Side-chain edits to a minibinder against a chemoreceptor zinc-binding domain protein

The target is a chemoreceptor zinc-binding domain-containing protein from Pseudomonadota.

Target sequence: MQFLRRVLGSHRASSAAPPLALYDSAAAPDSRPADTLLAALDIDAAINAHERWKDRLMDYLEGRTTVGLDPAQVRRADQSALGRWLHGVGGELLGDQPAYPLLVARYQYFHEQAATLVELAQQGEWDRAVQVLNGGYRYGSSQVVLLLKELKRGLA

Starting binder sequence: SFQAFLEKLKDPEVKKVVRELAEKKYKKHGEISAKIMHEIDQEARKKLGLYGLTINEQGAAHAVIKKTVDEFLKENS

Structure prediction before any mutation:
Amino acid sequence: MQFLRRVLGSHRASSAAPPLALYDSAAAPDSRPADTLLAALDIDAAINAHERWKDRLMDYLEGRTTVGLDPAQVRRADQSALGRWLHGVGGELLGDQPAYPLLVARYQYFHEQAATLVELAQQGEWDRAVQVLNGGYRYGSSQVVLLLKELKRGLA
Amino acid sequence: SFQAFLEKLKDPEVKKVVRELAEKKYKKHGEISAKIMHEIDQEARKKLGLYGLTINEQGAAHAVIKKTVDEFLKENS
């Protein structure tokens, strides 16, 4: 919390360009067949891609990157590696599961919370940013990971 | 059973509660964002007494709630 306030202050003045790290061009889980083992590995890769995305956002908020973030781009739940997977291969593998539309909705919620977090940080609204970080951002991320893990268990 | 849960969701009270929530949120905010959709989902489940759901039950409830909100938006946008 204390370091987040310090980091958020340093980012307020220095937004130059969208950070390339949040739009990781490295492949999300690919479009391989619906084999149960391959589907489980795809889900593990999807979770890892989500965690890496969060690490990059934290790097920005903590002042470890020199590029700015556009909250409108952060809000896009269909541009991240996990987002592309959800609207592509993930849907082909798991789209008939009752929990899948909920996973998509929780991911959209997470990205909206992430965008709000970045907006508040850029505005210097530190207390509100921390409330979002520890509130809807953390909740949204936890729900996405939980749903992915439960869908993976359903394959076994 | 999951099948019994699906039948429970057909109760007209479900759509009534969801539509009332959607109307209140839309009047207040002028939109139904992902955050507001999440609020409707959680508030509807609470008002309807839908606690302790499995992820599949949560998914089924979400589908009914989302469909109802989408129908509301078509009528009011």

All structures and effects on binding are computed rather than measured, reflecting how a structure prediction model judges the interface.

The first design edits the starting binder, the initial template, with S to D at position 33 and N to S at position 56. Predicted affinity is much lower. In the template, binder S33 hydrogen-bonds to target E112 and binder N56 rests against target P98. The variant cannot be placed reliably, though repulsion between aspartate and E112 is a plausible contributor.

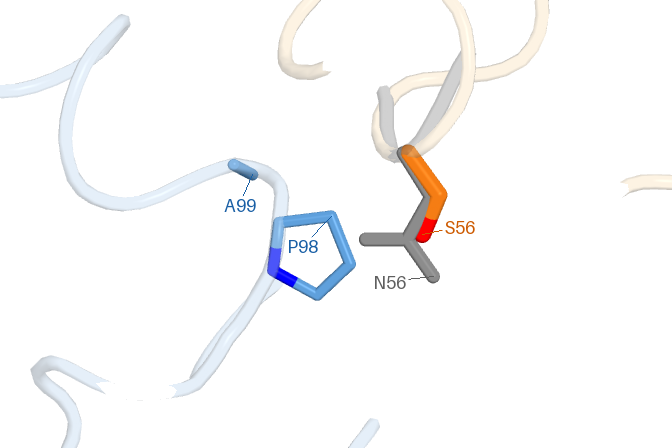
N to S at position 56 near target P98 and A99, with the old side chain gray, the new one orange and target residues blue. Each close-up shows one of several predicted models, with close polar atoms joined by dashes; the text goes by what most predictions agree on, which may be fewer bonds.

Again from the starting binder, S to Q at position 33 and Q to S at position 42 are predicted to diminish binding. Glutamine 33 only grazes target E112, losing the hydrogen bond, while the shorter serine 42 gives up faint contacts with target R106 and Y139. Neither edit is kept.

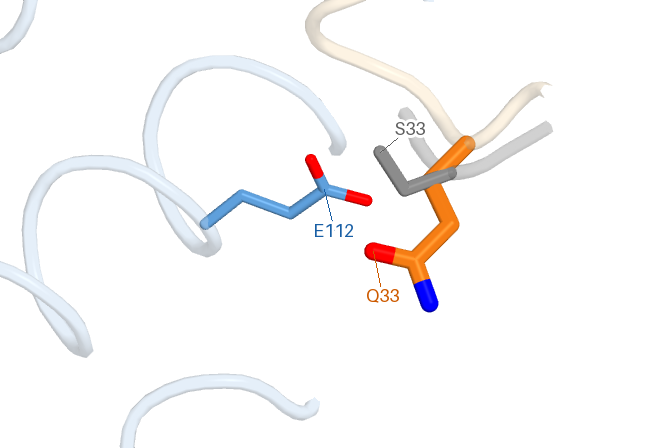
S to Q at position 33, with target E112.

With H to G at position 38 and R to Q at position 45, predicted affinity decreases sharply. Binder H38, on helix 3, hydrogen-bonds to target R106 and lies against target Y109 and Y139, while binder R45 puts a like charge near R106. No dependable pose emerges, but losing the histidine ring probably outweighs any relief of repulsion.

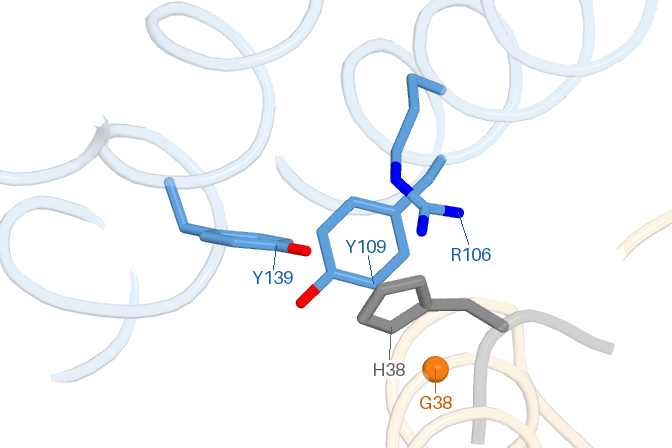
H to G at position 38, with target R106, Y109 and Y139.

A design with A to L at position 34 and H to E at position 62 is predicted to bind far more weakly. Binder A34 sits against target Q108 and hydrogen-bonds through its backbone to target E112. Binder H62, on helix 4, covers target P101, L102 and A105. The variant's placement is uncertain; leucine may crowd its site, and glutamate would bring charge to a nonpolar patch.

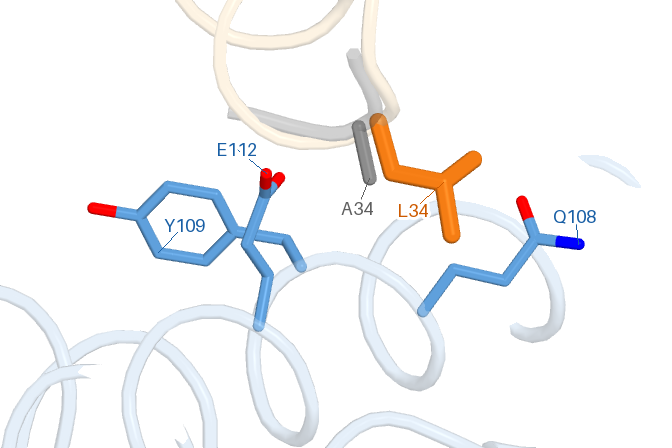
A to L at position 34, overlaid on the template's pose, with target Q108, Y109 and E112.

Pairing K to G at position 35 with G to F at position 59 gives a much lower predicted affinity. Binder K35 leans on target Y109 and makes a backbone hydrogen bond to target E112, while binder G59 skims target P98, A99 and L102. Without a reliable pose, the causes are conjectural: glycine removes packing and can loosen a helix, and phenylalanine may not fit.

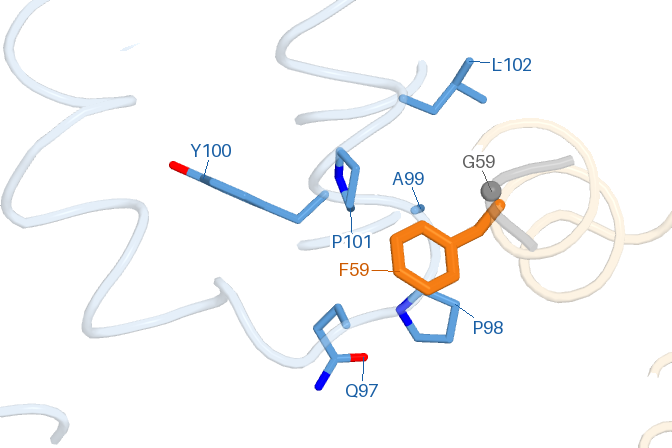
G to F at position 59, overlaid on the template's pose, with target Q97 through L102.

Next come H to W at position 38 and H to S at position 62, which are predicted to diminish binding greatly. The model finds no convincing arrangement. Tryptophan may be too bulky beside target R106, Y109 and Y139, and serine too small to cover the patch around target L102. The starting binder remains the template.

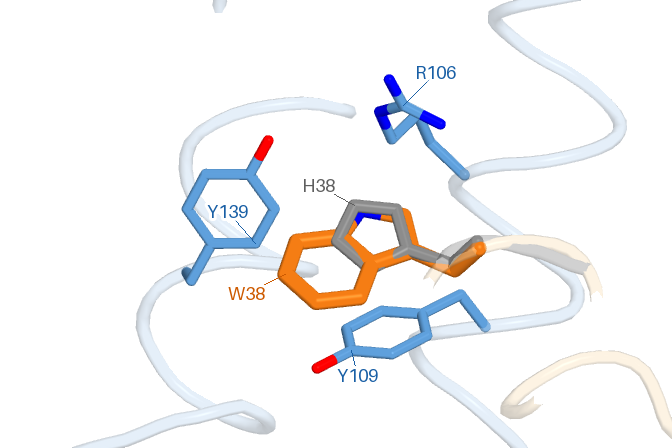
H to W at position 38, overlaid on the template's pose, with target R106, Y109 and Y139.

With F to Y at position 2 and S to N at position 33, predicted affinity increases greatly. Tyrosine lies against target P98, as phenylalanine does. Asparagine only brushes target E112, and the hydrogen bonds to E112 from binder position 33 and the backbone at 34 and 35 all disappear. The contacts do not explain the gain, but they suggest those bonds are dispensable. This design becomes the template.

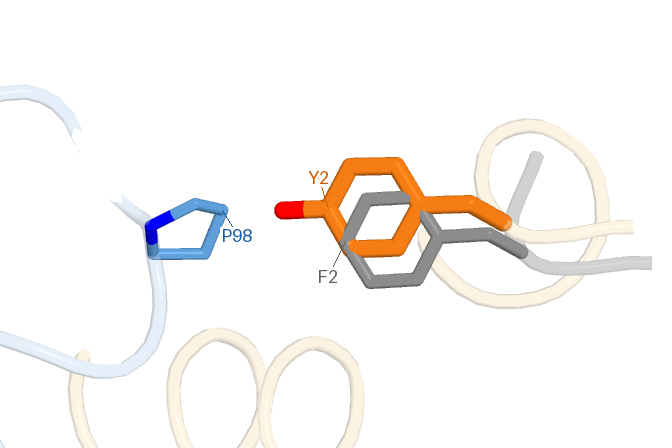
F to Y at position 2, with target P98.

A design carrying Y to M at position 2 and H to Y at position 38 is predicted to bind more weakly. Methionine loses contact with target P98. Tyrosine 38 still meets target R106 and Y109 but lacks the R106 hydrogen bond and the contact with target Y139, suggesting that an aromatic ring alone is insufficient. Binder H62 also leaves target P101, and a new hydrogen bond from binder N56 to the backbone of target A99 does not compensate.

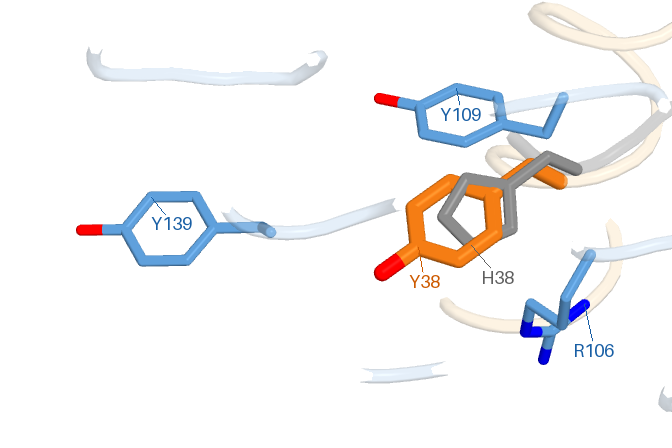
H to Y at position 38, with target R106, Y109 and Y139.

After N to Y at position 33 and Q to Y at position 42, predicted affinity is far lower. Tyrosine 33 grazes target E112 much as asparagine does, and tyrosine 42 loses glutamine's light contacts with target R106 and Y139. These small differences hardly account for so large a drop. The template stands.

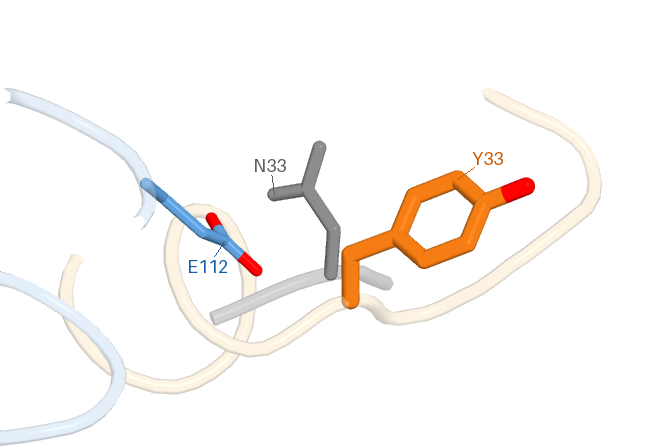
N to Y at position 33, with target E112.

The edits K to Q at position 28 and K to E at position 46 are predicted to boost binding. Neither position contacts the target consistently, before or after, and binder Y2 even loses its packing against target P98, so the contacts offer no explanation. Lower positive charge might ease the approach to target R106. Both edits enter the template.

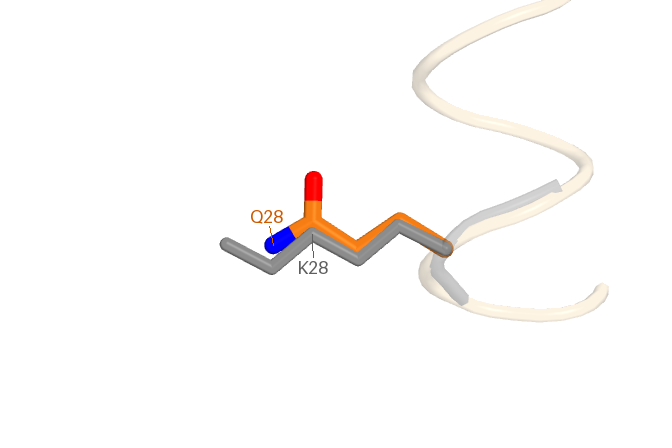
K to Q at position 28, with no target residue near enough to draw.

With N to D at position 33 and G to A at position 59, predicted affinity decreases steeply. Alanine settles against target L102, and binder N56 gains a hydrogen bond to target E150. However, aspartate loses touch with target E112, binder K35 leaves target Y109, and binder H38 loses both its bond and its packing with target R106. Charge repulsion or the added methyl group may shift helix 3. Both edits are discarded.

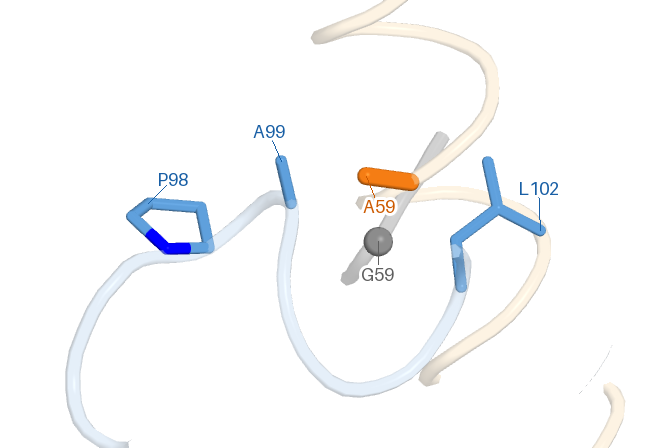
G to A at position 59, with target P98, A99 and L102.

The design combining N to V at position 33 with Q to V at position 58 is predicted to bind much more weakly. The original residues only skim target E112 and L102, respectively, and the variant has no trustworthy pose, so contacts reveal little. Valine branches close to the backbone and may suit the loop at 33 or the helix at 58 poorly.

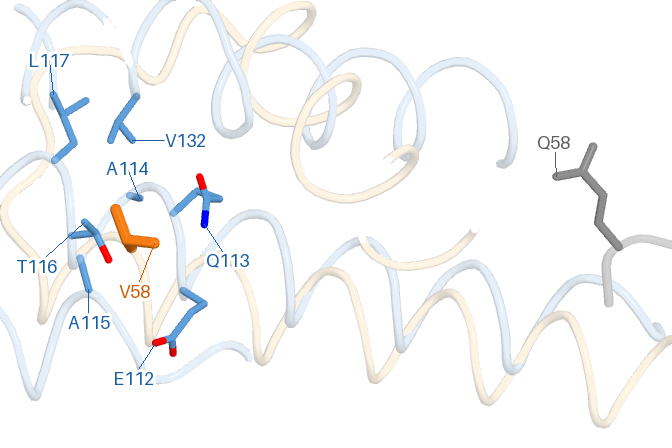
Q to V at position 58, overlaid on the template's pose, with target E112 through L117 and V132.

Introducing A to S at position 34 and H to Y at position 38 is predicted to diminish binding strongly. Serine trades alanine's packing against target Q108 for glancing contacts with target Q108, Y109 and E112. Tyrosine again loses the bond to target R106 and the contact with target Y139, and binder H62 again leaves target P101. The repetition implicates tyrosine without isolating it.

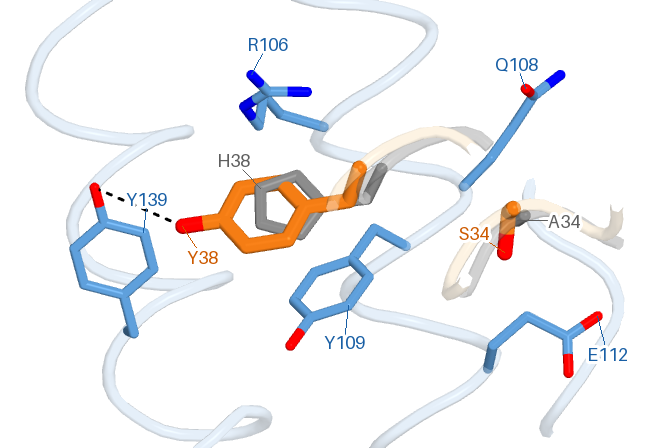
H to Y at position 38 and A to S at position 34, with target R106, Q108, Y109, E112 and Y139.

For H to F at position 62 with A to V at position 63, predicted affinity is higher. Phenylalanine keeps histidine's contacts with target P101 and L102 and regains target A105. Valine reaches P101, which alanine does not, and binder Y2 returns to target P98. Fuller hydrophobic coverage of this nonpolar patch is the likely benefit, and the pair joins the template.

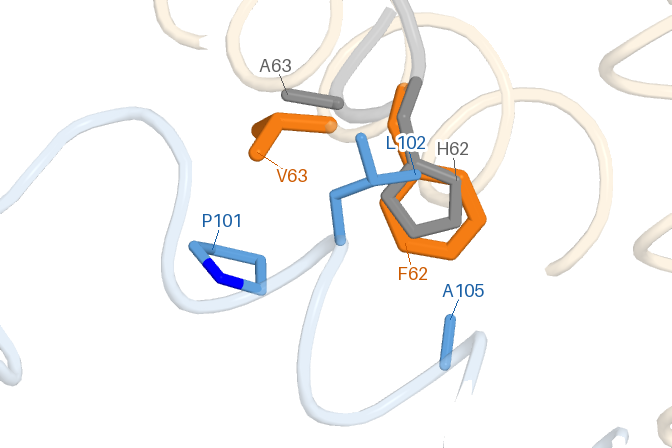
H to F at position 62 and A to V at position 63, with target P101, L102 and A105.

A design with K to N at position 35 and H to K at position 38 is predicted to bind far more weakly. Its position on the target is unresolved. Asparagine may be too short to lie along target Y109, and lysine at 38 would replace a hydrogen-bond partner of target R106 with a repelling charge.

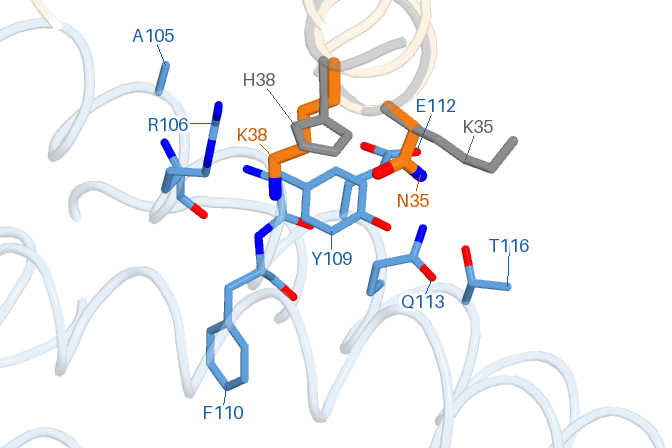
H to K at position 38 and K to N at position 35, overlaid on the template's pose, with target residues including R106, Y109 and E112.

With Q to Y at position 42 and V to W at position 63, predicted affinity is much lower. In the current template, binder Q42 hydrogen-bonds to target R106 and binder V63 rests on target P101. Neither replacement maintains a target contact, perhaps because the large rings cannot be accommodated facing the interface.

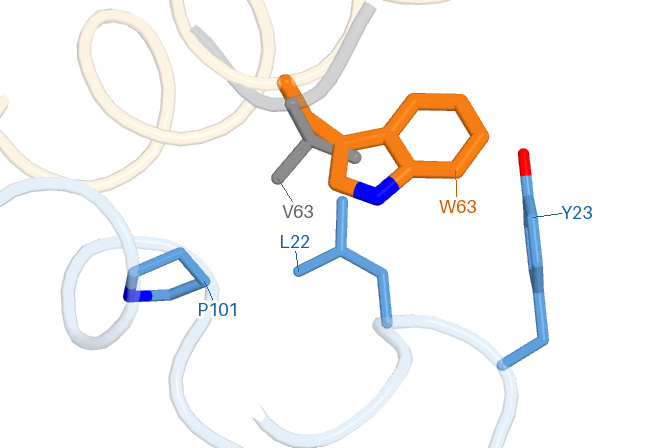
V to W at position 63, with target L22, Y23 and P101.

The best design therefore carries F to Y at position 2, K to Q at 28, S to N at 33, K to E at 46, H to F at 62 and A to V at 63. It is predicted to bind far more tightly than the starting binder, with a confidently modelled interface.

Final binder sequence: SYQAFLEKLKDPEVKKVVRELAEKKYKQHGEINAKIMHEIDQEAREKLGLYGLTINEQGAAFVVIKKTVDEFLKENS

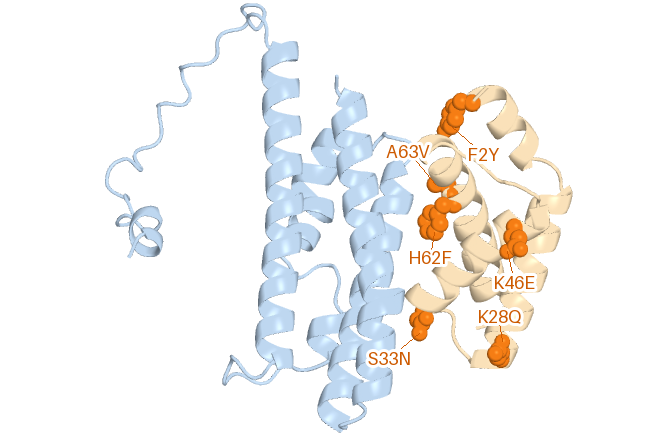
The final complex, with the target pale blue, the binder pale orange and side chains that differ from the start as orange spheres.

The predictions favor a binder that engages this target mainly through two helices. On helix 3, binder H38 and Q42 hydrogen-bond to target R106, and binder D41 forms a salt bridge with it. The histidine also packs against target Y109 and Y139, supported by the binder's small A34 against target Q108 and long K35 along Y109. Helix 4 supplies nonpolar surface: binder F62 and V63 together cover target P101, L102 and A105, while binder I55 meets target A99, L147 and E150. Binder Y2 and N56 lie against target P98. Asparagine at 33, glutamine at 28 and glutamate at 46 are also part of the favored combination, although contacts do not show why.

The predictions disfavor designs that replace binder H38 or Q42, shorten K35, put acidic residues at 33 or 62, or add large rings at 59 or 63. Because the edits all come in pairs, and binder D41 and I55 are never varied, these preferences at individual positions remain inferences.